The target was transcription factor bHLH96-like from Cucurbita.

Target sequence: MASTDRSNSSNPNNVIDIEVSMAECHARIKIRCRKFPKQLRKIVSGLHSLRLTVLQLNVSTAHQIALYSFTLKVEEDCALCSEEEISRGVYQLLCRIQEEAFSV

Starting antibody Fv, with VH and VL each numbered sequentially: VH: QVQLQQSGPELVKPGASVKMSCKASGYTFTSYAMGWVKQRTGQGLEWIGEIIPQNGDTYYNEKFKDKATLTADKSSNTAYMQLSSLTSEDSAVYFCARLELSLLFAMAYWGQGTTVTVSS VL: DIELTQSPASLSASVGETVTITCRASGNVGIELAWYQQKQGKSPQLLVYKASNLADGVPSRFSGSGSGTQYSLKINSLQPEDFGSYYCQHLGSDSPDTFGGGTKLEIK

Predicted complex (target, then binder):
Amino acid sequence: MASTDRSNSSNPNNVIDIEVSMAECHARIKIRCRKFPKQLRKIVSGLHSLRLTVLQLNVSTAHQIALYSFTLKVEEDCALCSEEEISRGVYQLLCRIQEEAFSV
Amino acid sequence: QVQLQQSGPELVKPGASVKMSCKASGYTFTSYAMGWVKQRTGQGLEWIGEIIPQNGDTYYNEKFKDKATLTADKSSNTAYMQLSSLTSEDSAVYFCARLELSLLFAMAYWGQGTTVTVSS
Amino acid sequence: DIELTQSPASLSASVGETVTITCRASGNVGIELAWYQQKQGKSPQLLVYKASNLADGVPSRFSGSGSGTQYSLKINSLQPEDFGSYYCQHLGSDSPDTFGGGTKLEIK
Repeated sequence: MASTDRSNSSNPNNVIDIEVSMAECHARIKIRCRKFPKQLRKIVSGLHSLRLTVLQLNVSTAHQIALYSFTLKVEEDCALCSEEEISRGVYQLLCRIQEEAFSV
Repeated sequence: QVQLQQSGPELVKPGASVKMSCKASGYTFTSYAMGWVKQRTGQGLEWIGEIIPQNGDTYYNEKFKDKATLTADKSSNTAYMQLSSLTSEDSAVYFCARLELSLLFAMAYWGQGTTVTVSS
Repeated sequence: DIELTQSPASLSASVGETVTITCRASGNVGIELAWYQQKQGKSPQLLVYKASNLADGVPSRFSGSGSGTQYSLKINSLQPEDFGSYYCQHLGSDSPDTFGGGTKLEIK
């Protein structure tokens, strides 16, 4: 059972793929994951708590897979300073959200 | 300019259904969720639910999940709410409002409201 | 579910006074809190988002504060156009959104 910042999880029930790119004080994040109820609200709230303000979102869905594309402002007080740190922080956020949803 | 234009007032009988609209202009309709809020005369605000027009996903207040049905038509930039099995408790003004993701779901743009009156 | 208790339910104040409206949450809501003003017969207007950020076009005499379960909206140097109803809202990520019961502000 393995997860990475770009997320090919070895857990067959918790597949999360994340791509992150940064330019100056902005980040673009693409998330592919299993769709669960209220997931978008939880993701957006978590990103704001990480001091990554959502500026734009595109959502698409194919069957039970959600594809989220976020454009984010990296706030001055954000503790995440690199693409790797952002990817790890977002991955941990997604894991918590999906573990909560999966156990219901 | 962002505008949300809601359909006109409705006078309906108990037990009927009503479908109201919220036509969006001045922004990319599929890029924002649309929320719906109820206000009875002289009373406070109640959140009903929201829809993501891009994929049709909905999230409802449990109180309204058997009362309200939210849909969206991407080709006409219009969100809809249908209320079923109307009673006098459903007489209210109903607002649509765009959820601002950058403001953590706060509602900065509101429609003018649709008044529903349920009378026998 | 989170309940929001606003106080006072109504108040009267004179132009130039400072008023404070409070919103108490039944559980920790963090920054998931907004404030709205609604004038009679009109749609609500956003005043504050994320507990303390002023929305565009809102005069600086308004300020939001609080954390955890206790939140306040303060209006300094009250103006005639400030009368109306004020609502707090919890912008739930794990629970449904909810509004406080409202505070009616009347100008003497």

All structures and effects on binding were computed, not measured.

## Mutant 1

The first mutant combined VH Y32N, VH A108D and VL G92I. Neither VH residue had a steady target contact, while the backbone of VL G92, in CDR-L3, hydrogen-bonded to target R41.

Predicted affinity turned out lower, and the starting design remained the current lead. The complex could not be modelled reliably. Isoleucine may have crowded the backbone contact, but no single substitution could be blamed.

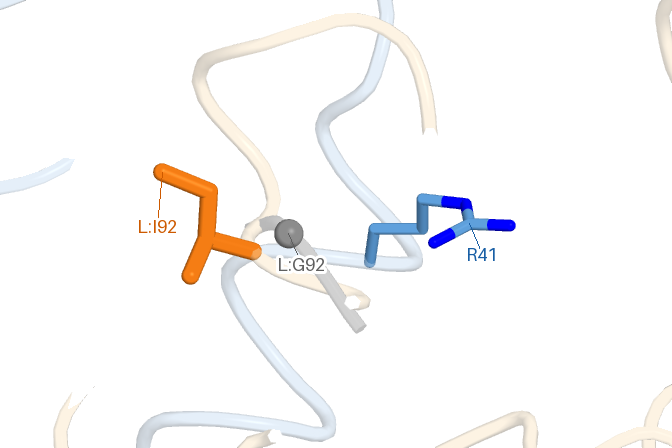
VL G92I beside target R41, with the old side chain gray, the new one orange and target residues blue. Each close-up shows one of several predicted models, with close polar atoms joined by dashes; the description keeps to bonds found in a majority of the models.

## Mutant 2

VL P96D replaced a CDR-L3 proline that made no consistent contact with the target.

The substitution yielded a binder predicted to match the current lead, and it was not kept. The aspartate also lacked a steady partner, which probably explained the indifference, although VL I31 gained a contact with target H48.

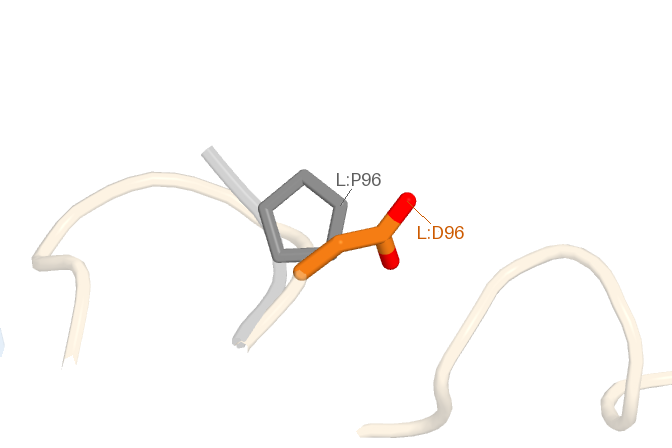
VL P96D, with no target residue near enough to draw.

## Mutant 3

VL L91N put a polar amide in place of a CDR-L3 leucine that only grazed target R41.

It was predicted to be neutral and was set aside. Asparagine grazed R41 just as lightly, and VH Q54 newly met target V59. Side chain 91 apparently contributed little.

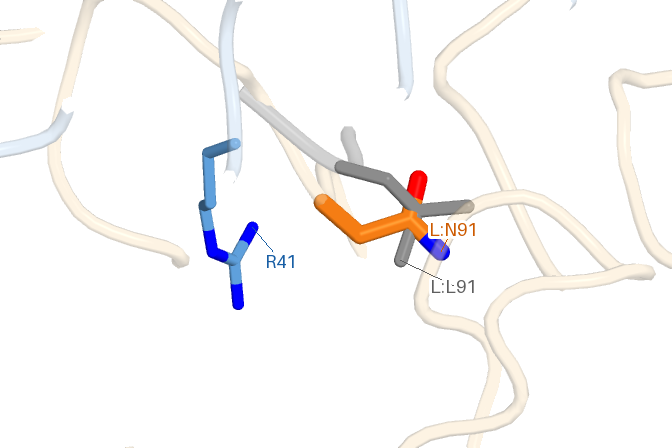
VL L91N beside target R41.

## Mutant 4

VH F105Y added a hydroxyl to a CDR-H3 ring that rested against target R41 and V44.

Computationally, the mutant bound comparably to the current lead, which stayed unchanged. Tyrosine kept both contacts, suggesting that the shared aromatic ring did the work.

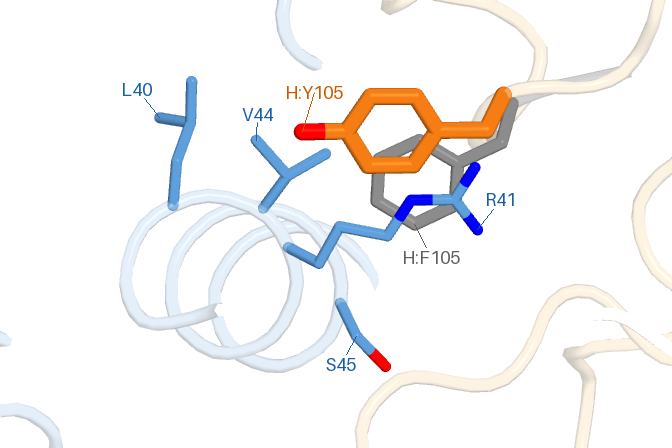
VH F105Y among target L40, R41, V44 and S45.

## Mutant 5

VH L101Y enlarged a CDR-H3 residue that lay against target V54 and L57 and hydrogen-bonded through its backbone to target H48.

Predicted binding went up, and this mutant became the current lead. Tyrosine preserved those contacts and also reached target L40 and V44, probably covering more of the hydrophobic surface shared by helix and strands. VH Q54 gained contact with target V59, while VH S102 lost its backbone hydrogen bond to target V54.

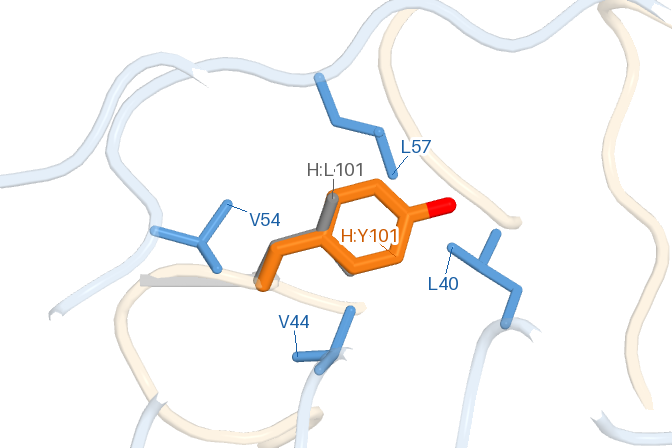
VH L101Y among target L40, V44, V54 and L57.

## Mutant 6

VH I52V, VH F105Y and VL P96D were made together. In the current lead, VH I52 of CDR-H2 brushed target L40, VH F105 lay against target R41 and V44, and VL P96 had no steady partner.

The computed verdict was an improved binder, and all three were carried forward. VH V52 now met target V59, VH Y105 kept the ring's contacts, and VL D96 lightly touched target K38. The backbone bond between VH S102 and target V54 returned. VH F105Y and VL P96D had each been neutral, but in an earlier background, so the gain could not be assigned to VH I52V alone.

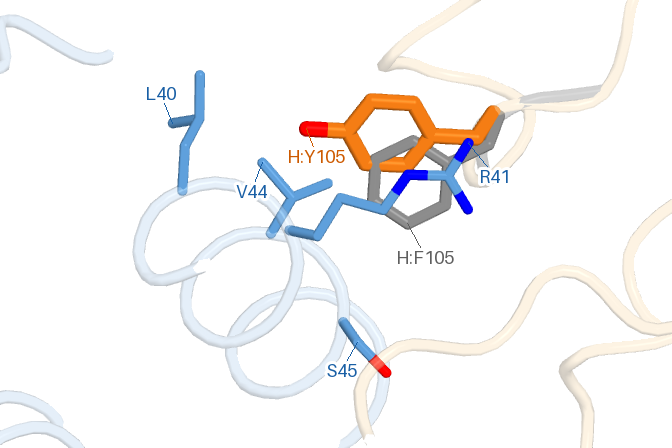
VH F105Y, one of the three substitutions, among target L40, R41, V44 and S45.

## Mutant 7

VH Y101L restored the original leucine. In the current lead, the tyrosine contacted target V54 and L57, with a backbone hydrogen bond to target H48.

Predicted affinity turned out much lower, so tyrosine stayed. Leucine retained those same contacts, although VH N55 lost its hydrogen bond to target T61. The contacts hardly explained so large a drop, but together with mutant 5 it suggested that the bigger ring filled this site better.

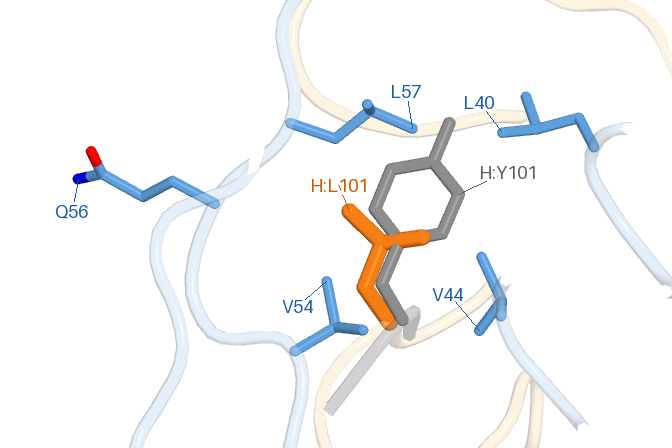
VH Y101L among target L40, V44, V54, Q56 and L57.

## Mutant 8

VH N55D introduced a negative charge at a CDR-H2 residue that hydrogen-bonded to target T61.

This yielded a binder computed to be equivalent to the current lead, and it was not adopted. Aspartate kept the hydrogen bond and also nestled against T61. Either side chain can accept a hydrogen bond, which probably made them interchangeable.

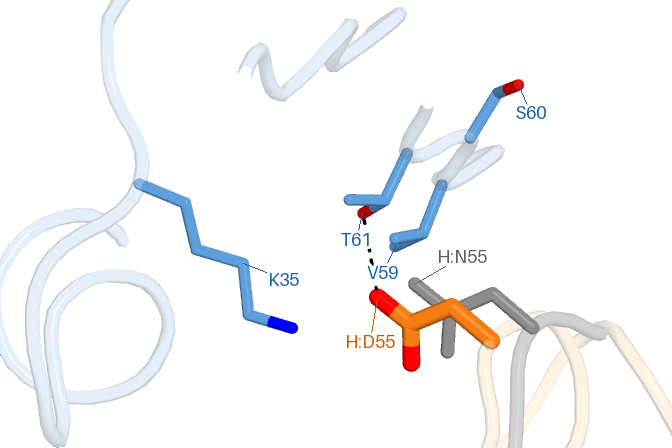
VH N55D near target K35, V59, S60 and T61.

## Mutant 9

VL D96Q removed the charge from a residue in marginal contact with target K38.

The change was predicted to be neutral, and aspartate was retained. Glutamine touched K38 just as lightly, implying that the opposite charges had contributed little.

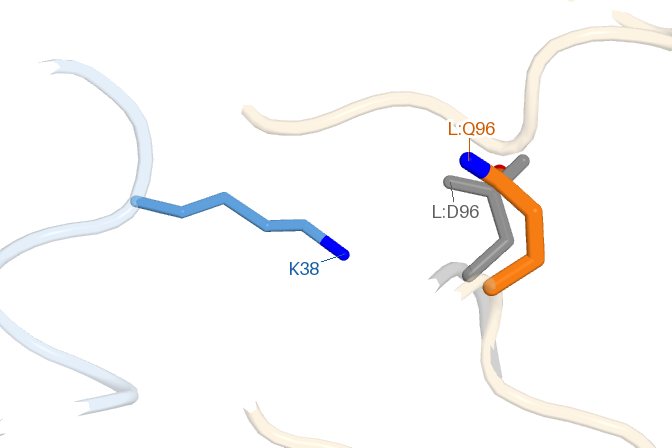
VL D96Q beside target K38.

## Mutant 10

VL S93D placed an acid where a CDR-L3 serine lay against target K42.

Computationally, the mutant bound less favorably than the current lead and was dropped. Aspartate still touched K42 but formed no salt bridge, and VH N55 lost its hydrogen bond to target T61. The loop already carried VL D94, D96 and D97, so another acid may have added repulsion and a cost of shedding water without a compensating ion pair.

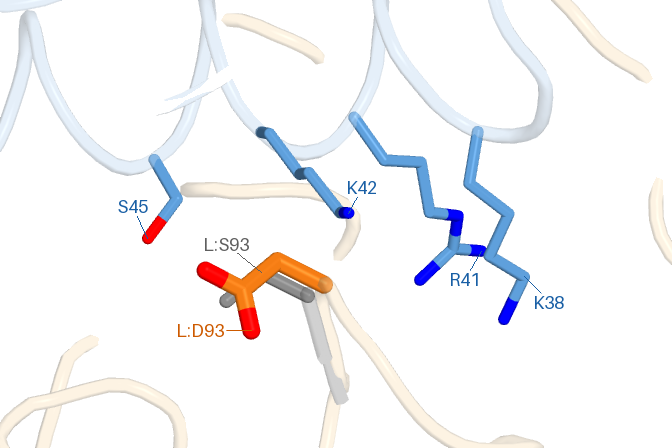
VL S93D near target K38, R41, K42 and S45.

## Mutant 11

VH Q54F put an aromatic ring at a CDR-H2 position that only skimmed target V59.

Predicted binding went down, and glutamine was kept. Phenylalanine lay against both target V59 and S60, so broader contact did not mean a better interface. This stretch of strand may have suited a side chain capable of hydrogen bonding.

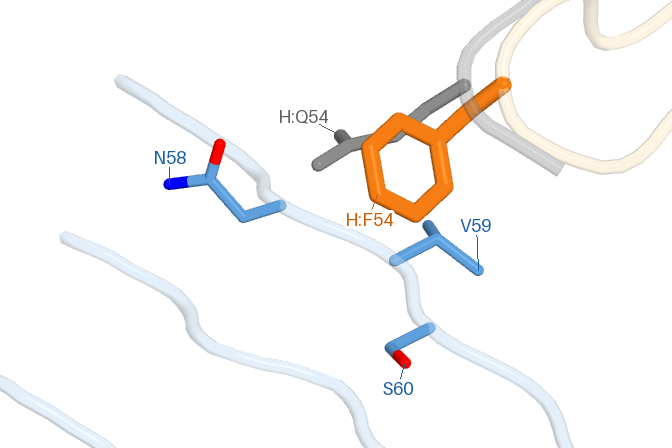
VH Q54F beside target N58, V59 and S60.

## Mutant 12

This mutant combined VH S102L, VH L104I and VL D97E. VH S102 made a backbone-to-backbone hydrogen bond with target V54, VH L104 contacted target V44, S45 and H48, and VL D97 formed a salt bridge with target R41.

The prediction was a severely impaired binder, and the current lead stood. No dependable binding arrangement emerged. Two of the substitutions were conservative, yet shifting a branch point or lengthening an acid can upset a close fit. Their separate effects remained unresolved.

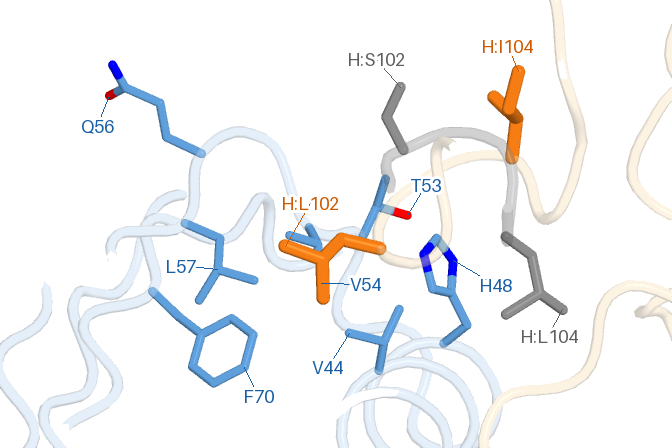
VH S102L and VH L104I, overlaid on the earlier design's pose, near target V44, H48, T53, V54, Q56, L57 and F70.

## Mutant 13

VH S102I changed only the CDR-H3 serine whose backbone paired with target V54.

Predicted affinity turned out lower, so serine remained. Isoleucine preserved the backbone bond and added contact with target L55, leaving the loss unexplained by contacts. A bulky hydrophobic residue may have strained the loop, which would also fit the leucine in mutant 12.

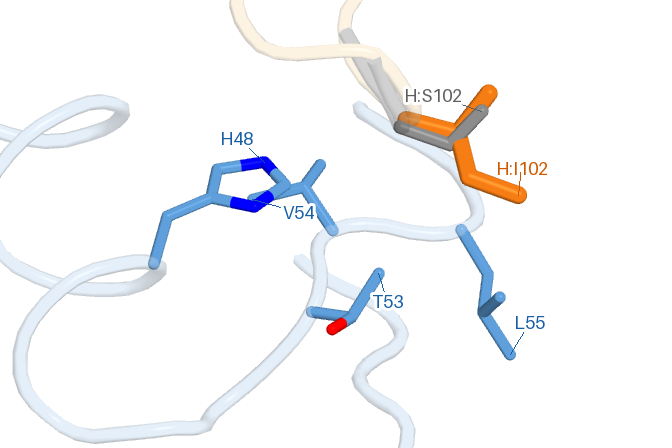
VH S102I near target H48, T53, V54 and L55.

## Mutant 14

VH Y32Q replaced a CDR-H1 tyrosine that had no steady contact with the target.

It yielded a binder predicted to be tighter, which became the current lead. Glutamine made no steady contact either, and the backbone bond from VH S102 to target V54 disappeared. The contacts did not account for the gain, though an indirect effect on neighboring loops was possible.

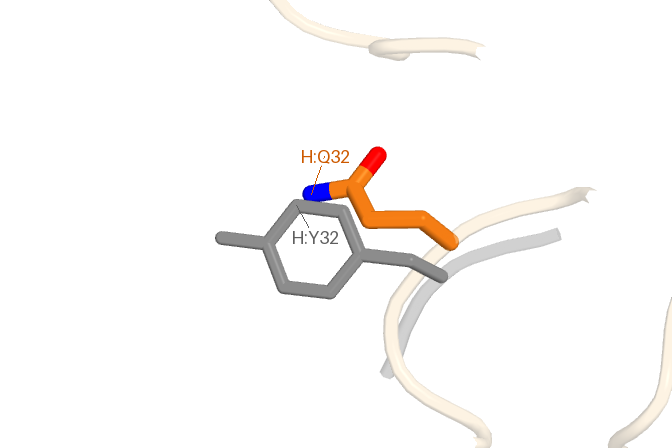
VH Y32Q, with no target residue within drawing range.

## Mutant 15

VH E100D, VL E32L and VL L33I were introduced together. Of the original residues, only VL E32, in CDR-L1, engaged the target consistently, through a hydrogen bond to S45.

The set was predicted to be strongly detrimental and was discarded. The mutant could not be placed on the target with confidence. Leucine cannot supply the side-chain hydrogen bond, making VL E32L a plausible but unproven cause.

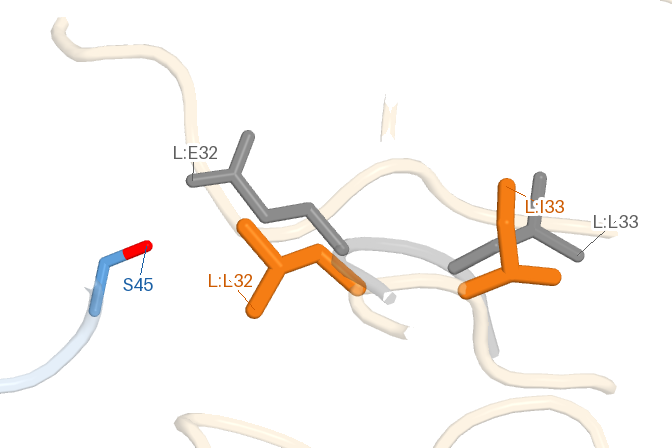
VL E32L and VL L33I, overlaid on the earlier design's pose, near target S45.

## Mutant 16

The substitutions were VH N55D, VH E100D and VH L104A. VH N55 touched target V59 and hydrogen-bonded to T61, VH E100 had no steady partner, and VH L104 lay against target V44, S45 and H48.

Computationally, this mutant bound comparably to the current lead, which was retained. VH D55 held on to T61, VH D100 still lacked a partner, and VH A104 reached only H48. VH D57 gained packing against target K35, while VH Q54 lost a hydrogen bond to the target V59 backbone. Leucine at VH 104 thus seemed dispensable in this combination. The tolerance of VH E100D also shifted suspicion in mutant 15 toward the VL substitutions.

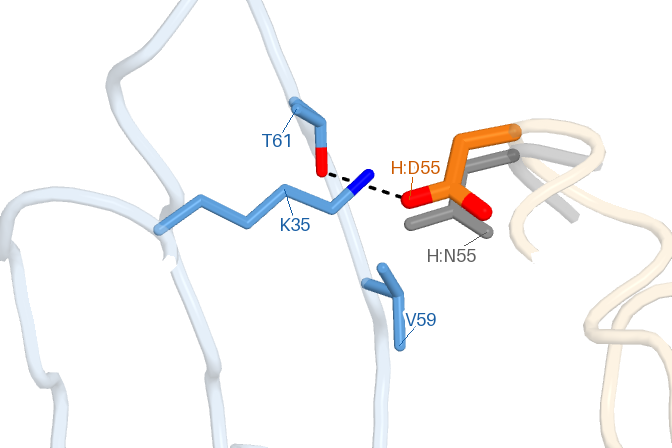
VH N55D near target K35, V59 and T61.

## Mutant 17

VH D57R reversed the charge of a CDR-H2 residue that formed a salt bridge with target K35.

Predicted binding fell sharply, and aspartate stayed. No reliable complex was obtained. Arginine probably replaced attraction to the lysine with repulsion, while also demanding more room.

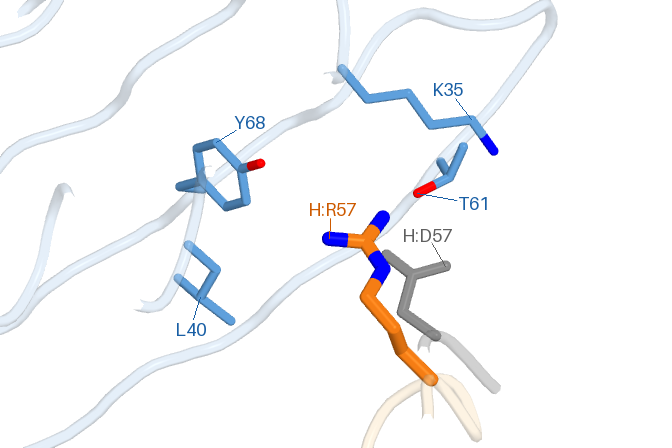
VH D57R near target K35, L40, T61 and Y68.

## Mutant 18

VH Q32N, VH Y105F and VL G92T were combined. VH Q32 had no steady contact, VH Y105 rested on target R41 and V44, and the VL G92 backbone hydrogen-bonded to target K38 and R41.

The computed verdict was a greatly impaired binder, and none was kept. VH N32 still lacked contacts and VH F105 preserved the ring's, but VL T92 lost both hydrogen bonds and merely grazed R41. The VL L91 backbone bonded to R41 instead. Also lost were the bond from VH Q54 to the target V59 backbone and the contacts of VH L104 with target V44 and VL I31 with target H48.

Glycine may have allowed a loop shape that branched residues could not. However, both mutants that replaced it also carried VH N32, so the two effects were never separated.

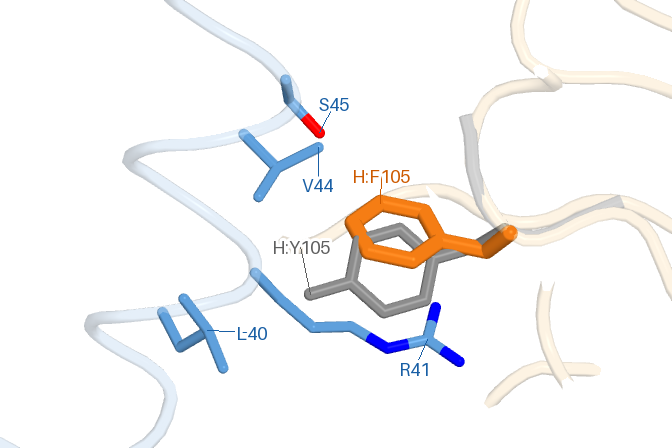
VH Y105F among target L40, R41, V44 and S45.

## What the predictions favored

The best design was mutant 14, carrying VH Y32Q, I52V, L101Y and F105Y together with VL P96D. Its interface was modelled with confidence, and it was predicted to bind far better than the starting design.

Final sequence: VH: QVQLQQSGPELVKPGASVKMSCKASGYTFTSQAMGWVKQRTGQGLEWIGEIVPQNGDTYYNEKFKDKATLTADKSSNTAYMQLSSLTSEDSAVYFCARLEYSLLYAMAYWGQGTTVTVSS VL: DIELTQSPASLSASVGETVTITCRASGNVGIELAWYQQKQGKSPQLLVYKASNLADGVPSRFSGSGSGTQYSLKINSLQPEDFGSYYCQHLGSDSDDTFGGGTKLEIK

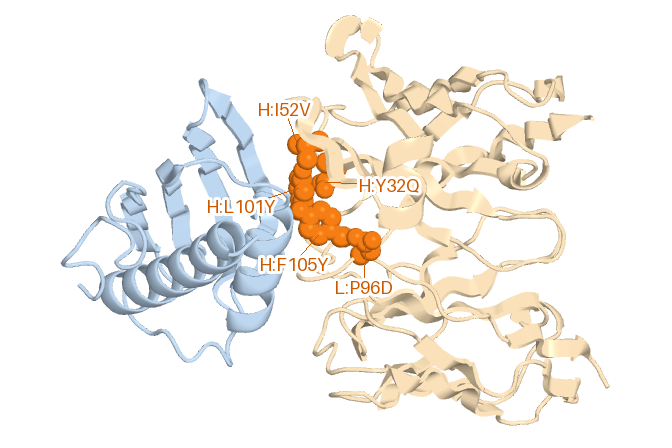
The final complex, with the target pale blue, the binder pale orange and side chains that differ from the start as orange spheres.

The predictions favored aromatic coverage of the target's hydrophobic surface. Tyrosine at VH 101, against target L40, V54 and L57, had the clearest support, while either tyrosine or phenylalanine served at VH 105 against target R41 and V44. Around this core, acids met basic residues: VH D57 paired with target K35, and VH E50 and VL D97 with target R41. Only the first of these was tested alone.

Polar side chains suited the margins. VH Q54 hydrogen-bonded to target N58 and the V59 backbone, asparagine or aspartate at VH 55 to target T61, and VL E32 to target S45. Glutamine was preferred to tyrosine at VH 32 despite making no steady contact, and glycine remained the cautious choice at VL 92, whose backbone engaged target K38 and R41.

The changes to avoid, by these predictions, were arginine at VH 57, a return to leucine at VH 101, bulky hydrophobic residues at VH 54 or VH 102, and an additional acid at VL 93.